Interviewer: The target is a DNA-binding response regulator of the LuxR family from Bacillales, with this sequence: MNRNIKLMILDNHPFVVCAICDYLDKVDDFEVIEKTNDGQKVLTSIEKCKPDVIIMDPFLKNGKGIELVKTIKNTYKDSIKIIIFTDYNCNEFIKIAYQLGIHAYLLKEEPFKKVINAIRQSYLGNVLLPHHLIMADSAPHNLTMTEIEILHLISKEKNNQEIAKDLHISKRTVEYHITSIYQKMGVYTRVGAIMRGMEKGILYL

The starting design is a 77-residue minibinder: MTKEERHQAIKKQNPRETIEMLEEYGQELEAEGELTKEDIDELMEVIAETNLTERQKRHLTSFLQFGKNYLEFIEEQ

Predicted complex (target, then binder):
């Protein structure tokens, strides 16, 4: 599906909301469809606007922090992806948030480009665990069917435009998947992805 | 208000008032286009010299770093 990713922003600070919206307005595949600072209005806004991804600070003025996350995930499951964007950096809280089913936990001090990546990966259904939580709990995820197809096309020296054409998806969606492949395989380059694919038995050259 | 006067006011506030003052200052200067990355760096230095706890200092500097990241974005436009 080649439609814009619909975004909802929840934060108490008008400056933060304005800054994020300004940044996201420059991204062609994003559409900010709602913003609010009122935890009591969140579920009504979700039903009205039907966002794909919510970017939220859990410490809303009228909200109950993590209880709001729990309520959204209980009601909407995987149809809505949640990214926490906050200045609260506590590992125990972060673990609880991921246990509730959020897709990413980002600190407000991090570069805005990390927000863009988190939105795209969350939209694809990928969970972006912090490295120290990955080391404690589980191995990296297996590639999806689409990611395997893209990795094979990369090994045949196709560029992103050619891959997009072959798979009938946008070039931007191909870039999303390649970023996910790199993360899942622990590599930084196209050649690295090919080499790791051969190592893991995904590619046969 | 001069930068020095604002720095002195920040040092005299309790921690909650300091956070609120910095947030209001950032919003005012951003709205008028007067906040600079140098202003943010100076505020971070002032915060380091306060008697705030390390947790409070991390909270304030995180917000200032967010503002600095935003200024970098709008400079690229």
């Amino acid at each position: 599906m080649n439609r814009n990713i619909k975004l909802m922003i929840l934060d108490n600070h008008p400056f933060v909301v304005c800054a994020i919206c300004d940044y996201l307005d420059k991204v062609d595949d994003f559409e900010v469809i709602e913003k609010t600072n009122d935890g009591q209005k969140v579920l009504t806004s979700i039903e009205k606007c039907k966002p794909d991804v919510i970017i939220m600070d859990p410490f809303l003025k009228n909200g109950k922090g993590i209880e709001l996350v729990k309520t959204i995930k209980n009601t909407y499951k995987d149809s809505i992806k949640i990214i926490i964007f906050t200045d609260y950096n506590c590992n125990e809280f972060i673990k609880i948030a991921y246990q509730l089913g959020i897709h990413a936990y980002l600190l407000k001090e991090e570069p805005f480009k990390k927000v863009i990546n988190a939105i795209r990966q969350s939209y694809l259904g990928n969970v972006l665990l912090p490295h120290h939580l990955i080391m404690a709990d589980s191995a990296p995820h297996n590639l999806t069917m689409t990611e395997i197809e893209i990795l094979h096309l990369i090994s045949k020296e196709k560029n992103n435009q050619e891959i997009a054409k072959d798979l009938h998806i946008s070039k931007r969606t191909v870039e999303y998947h390649i970023t996910s492949i790199y993360q899942k395989m622990g590599v930084y380059t196209r050649v690295g992805a090919i080499m790791r694919g051969m190592e893991k038995g995904i590619l046969y050259l | 208000m001069t930068k020095e006067e604002r720095h002195q006011a920040i040092k005299k506030q309790n921690p909650r008032e300091t956070i609120e003052m910095l947030e209001e200052y950032g919003q005012e200067l951003e709205a008028e286009g007067e906040l600079t990355k140098e202003d943010i760096d100076e505020l971070m230095e002032v915060i380091a010299e306060t008697n705030l706890t390390e947790r409070q200092k991390r909270h304030l500097t995180s917000f200032l770093q967010f503002g600095k990241n935003y200024l970098e974005f709008i400079e690229e436009q």

How does it sit on the target?

Designer: Mostly through its third helix. Binder F66 nestles among target F15, V16, A19, I20, F85, K108 and F112, and binder F63, Y70 and F73 extend that aromatic face. Around it, binder H59 hydrogen-bonds to target D87, S62 to target E109, Y70 to target D22, and N69 to the target backbone at E109 and E110. These structures and all the binding outcomes are computed predictions, with no measurements behind them.

Interviewer: The starting design is our first template. Its N14, in helix 1, has no lasting contact with the target. Does N14M gain or lose predicted affinity?

Designer: It gains predicted affinity and becomes the template. The binder shifts position, and M14 rests against target L205. Replacing a polar amide with a flexible hydrophobic chain plausibly gives helix 1 a foothold, though the shift may also contribute.

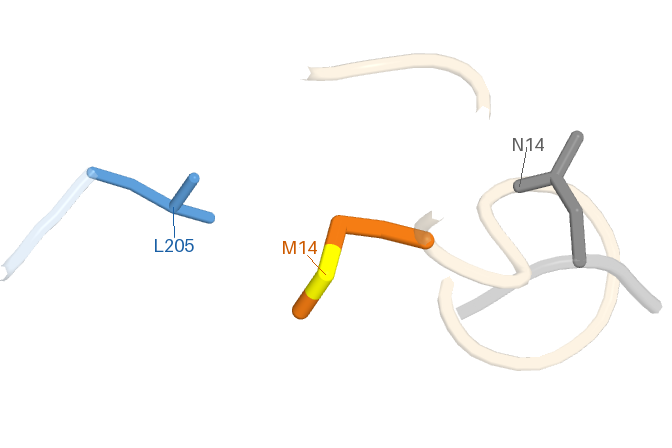
Binder mutation N14M beside target L205, with the old side chain in gray, the new one in orange and the target in blue. Throughout, dashed lines are the polar contacts of just the one model drawn; the text counts only contacts that most of the models share.

Interviewer: Binder F66 fills the largely hydrophobic pocket around target V16, I20 and F85. True or false: F66V boosts modelled affinity.

Designer: False; modelled affinity drops sharply, and the mutant cannot be placed reliably. Valine is hydrophobic too, but probably too short to fill the ring's space, and its branching next to the backbone suits helices poorly.

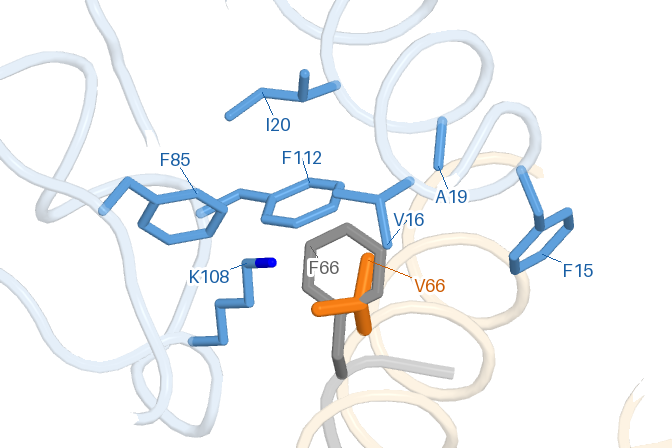
F66V among target F15, V16, A19, I20, F85, K108 and F112.

Interviewer: Next door, binder Q65 lies against target E109. A colleague expects Q65Y to bind more poorly than the template. Do the predictions agree?

Designer: Yes, by a wide margin, and no dependable binding arrangement emerges. A rigid aromatic ring may fit badly beside that glutamate, where glutamine is slim and adaptable.

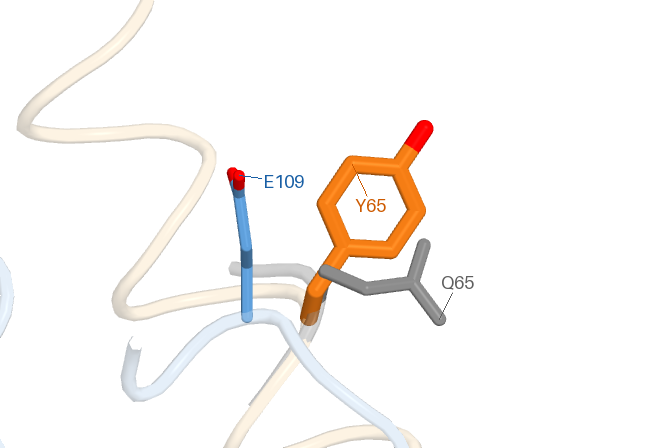
Q65Y next to target E109.

Interviewer: In the template, H59 hydrogen-bonds to target D87 and Y204, while N69 bonds to the backbone of target E109 and E110 and touches target F112. Would H59V+N69M hurt the predicted grip?

Designer: Yes, predicted binding weakens greatly, leaving the placement uncertain. Neither new side chain can reproduce those hydrogen bonds. That is a likely cause, but I cannot divide the blame between the mutations.

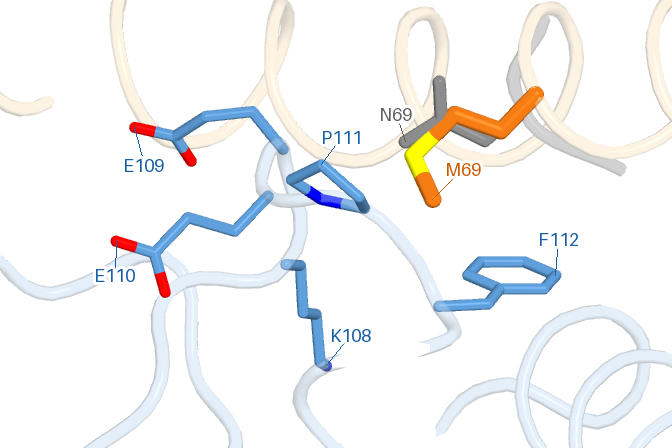
N69M, from H59V+N69M, overlaid on the template's pose near target K108, E109, E110, P111 and F112.

Interviewer: N69W alone replaces that same backbone-binding asparagine. Does it undermine what the template does well in the model?

Designer: Yes, it severely undermines predicted binding, with no trustworthy complex to inspect. Tryptophan offers more surface to target F112, but probably cannot fit where a small amide meets the target's loop backbone.

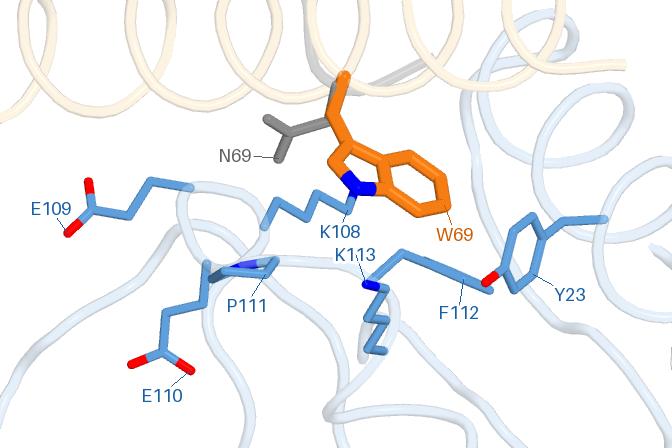
N69W with target Y23 and the stretch from K108 to K113.

Interviewer: Binder R55, in helix 3, forms a salt bridge with target D87 and leans on target Y204. What does R55K do to computed affinity?

Designer: It reduces computed affinity. The lysine only grazes target N89, M198 and G201, and the salt bridge is gone. Since the charge is unchanged, arginine's reach and flat, branched tip seem to be what matter.

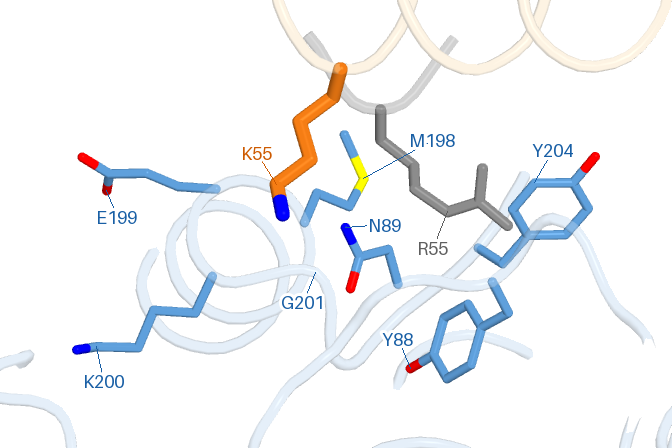
R55K near target Y88, N89, M198, G201 and Y204.

Interviewer: Binder Q13, in helix 1, just brushes target M195. Is Q13L a predicted gain or loss?

Designer: A loss of predicted affinity. The leucine finds no consistent partner on the target, although binder H59 now rests against target Y204. These contacts do not really explain the decline.

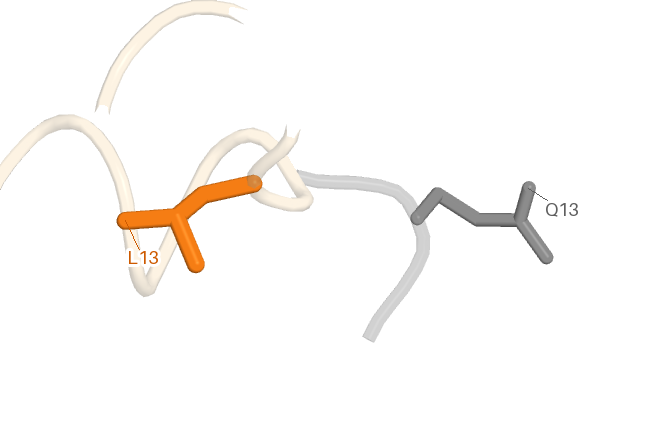
Q13L, with the old binder overlaid on the new pose and no target residue close enough to draw.

Interviewer: Binder M44, in helix 2, makes no regular contact with the target. True or false: M44I raises predicted affinity.

Designer: False; predicted affinity stays about level, and the template keeps methionine. Isoleucine does not engage the target either, so this hydrophobic exchange probably leaves the interface undisturbed.

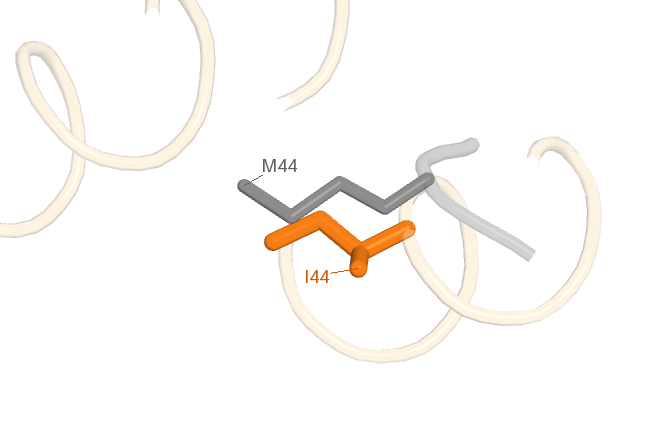
M44I, with no target residue near enough to show.

Interviewer: R6Y+F66L changes binder R6, which has no stable target contact from helix 1, and the pocket-filling F66. Is my colleague right to expect poorer binding?

Designer: Yes, predicted binding is weaker, and the binder moves. Y6 stays off the target. L66 keeps target F15, V16, F85, K108 and F112 but loses A19 and I20, while binder Y70 gains packing against target D22. Leucine may fill the pocket only partly, although R6Y could share responsibility.

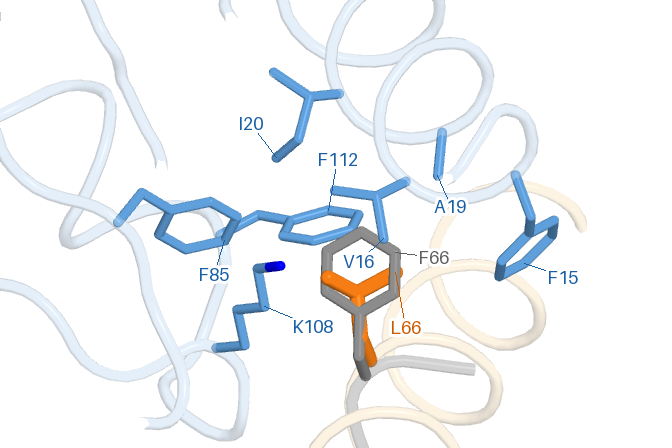
F66L, from R6Y+F66L, among target F15, V16, A19, I20, F85, K108 and F112.

Interviewer: Binder N69 holds the target's loop backbone, and binder F73, a turn further along, lies across target D22, Y23 and K26. Would N69R+F73M loosen the modelled grip?

Designer: Yes, modelled binding is far weaker, and no convincing fit appears. Arginine may be too long for the backbone bonds, however attractive the nearby glutamates look, and methionine lacks the ring's flat face. Either could be responsible.

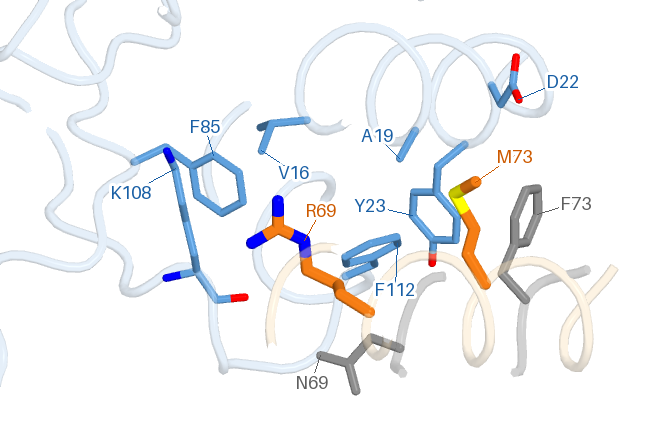
N69R+F73M overlaid on the template's pose, with target residues including D22, Y23, K108 and F112.

Interviewer: F66I+F73L replaces both the ring in the pocket and the ring beside target Y23. Does it undermine the template's predicted binding?

Designer: Yes, predicted binding suffers heavily, and the binder's position becomes unreliable. The mutations are not separated here, but every mutant lacking F66 so far fares worse, suggesting that the pocket needs size and shape as well as hydrophobicity.

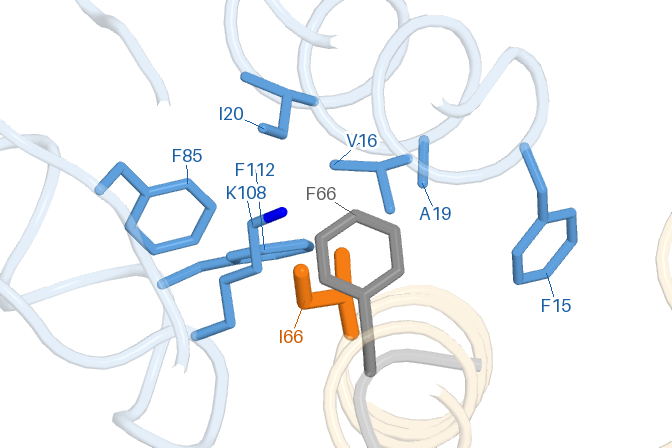
F66I, from F66I+F73L, surrounded by target F15, V16, A19, I20, F85, K108 and F112.

Interviewer: In helix 3, binder R58 skims target D87 and N89, while binder S62 touches target D87 and E109 and hydrogen-bonds to the latter. What does R58Q+S62A do to predicted affinity?

Designer: It raises predicted affinity, and both mutations join N14M in the template. Q58 keeps the same light contacts, and A62 sits against target E109 without the hydrogen bond. Alanine favors helices more than serine does, which might outweigh that loss, but neither mutation can be credited alone.

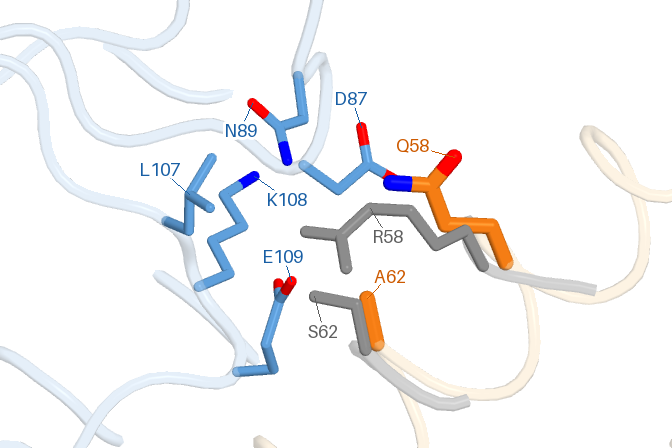
R58Q+S62A near target D87, N89, L107, K108 and E109.

Interviewer: Binder P15, in helix 1, has no persistent target contact. Does P15L lose or gain computed affinity against this new template?

Designer: It gains a great deal of computed affinity and is carried forward. L15 itself stays off the target, but binder H7 now hydrogen-bonds to target D22, and binder I10 meets target F15 and C18. Binder A62 loses its contact with target E109. Proline lacks the backbone hydrogen that a regular helix needs, so replacing it plausibly lets helix 1 settle against the target.

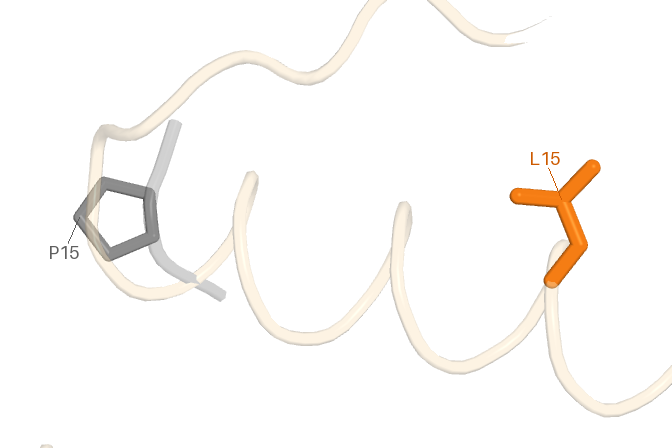
P15L, with the old binder overlaid on the new pose and no target residue within drawing distance.

Interviewer: Binder A62 now rests on target D87, and binder I74 makes only glancing contact with target D22. True or false: A62L+I74R boosts expected affinity.

Designer: False; expected affinity falls steeply, with no credible docked arrangement. Leucine may crowd a space that accommodates serine or alanine, though losing the hydrophobic I74 could also matter.

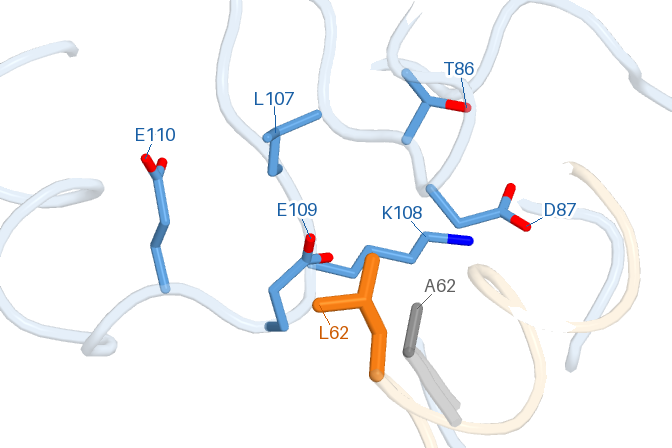
A62L, from A62L+I74R, overlaid on the template's pose beside target T86, D87 and L107 through E110.

Interviewer: Binder I10 lies against target F15, C18, A19 and D22, and binder Q58 brushes target D87 and N89. My colleague expects I10M+Q58L to bind more poorly. Is that so?

Designer: Yes, it is predicted to bind far more poorly. M10 has no lasting hold on the target, and L58 only grazes target D87. Binder H7 loses its bond to target D22, and binder Q13 and E17 come away from target P14. The losses cluster in helix 1, hinting that isoleucine anchors it, but I10M is not tested alone.

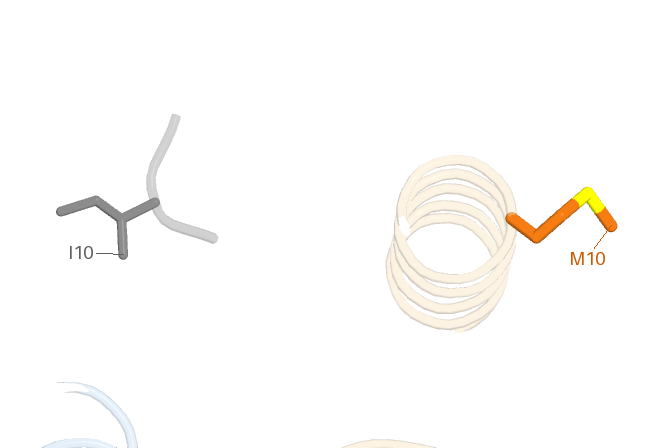
I10M, from I10M+Q58L, with the old binder overlaid on the new pose and no target residue close enough to draw.

Interviewer: Binder H59 both touches and hydrogen-bonds to target D87. Would H59T hurt the predicted grip?

Designer: Yes, predicted binding weakens greatly, even though threonine keeps both interactions. The losses lie at target H13, which gives up a hydrogen bond with binder E17 and contact with binder M21. The binder's histidine ring may support that neighboring arrangement in a way the smaller threonine cannot.

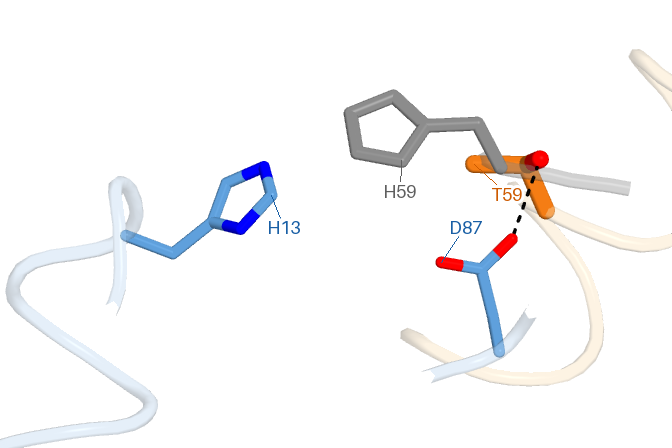
H59T with target H13 and D87.

Interviewer: Which design comes out best overall?

Designer: The one carrying N14M+P15L+R58Q+S62A, which is predicted to bind far better than the start and has a confidently modelled interface. Its sequence is: MTKEERHQAIKKQMLRETIEMLEEYGQELEAEGELTKEDIDELMEVIAETNLTERQKQHLTAFLQFGKNYLEFIEEQ

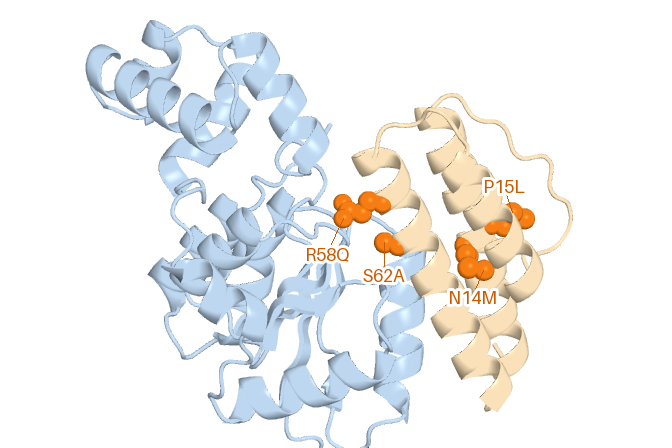
The final complex, with the target in pale blue, the binder in pale orange and the side chains of N14M+P15L+R58Q+S62A as orange spheres.

Interviewer: So what does this target want from a binder?

Designer: The predictions favor an aromatic face on helix 3, with F66 in the pocket and F63, Y70 and F73 covering the target surface from H13 to Y23. Around it they favor particular polar side chains: R55 and H59 at target D87, Q65 beside target E109, and N69 on the target's loop backbone. Binder position 62 appears to suit a small residue.

They also favor a second contact surface on helix 1, with leucine in place of proline at 15. There, binder I10 and M14 end up against target F15, binder H7 bonds to target D22, and binder E17 and M21 meet target H13. They disfavor mutants that give up the phenylalanines at 66 or 73 or put bulk at 62, 65 or 69, though some of that evidence comes from paired mutations. Even swaps that keep a charge or a hydrogen bond, as at 55 and 59, cost predicted affinity.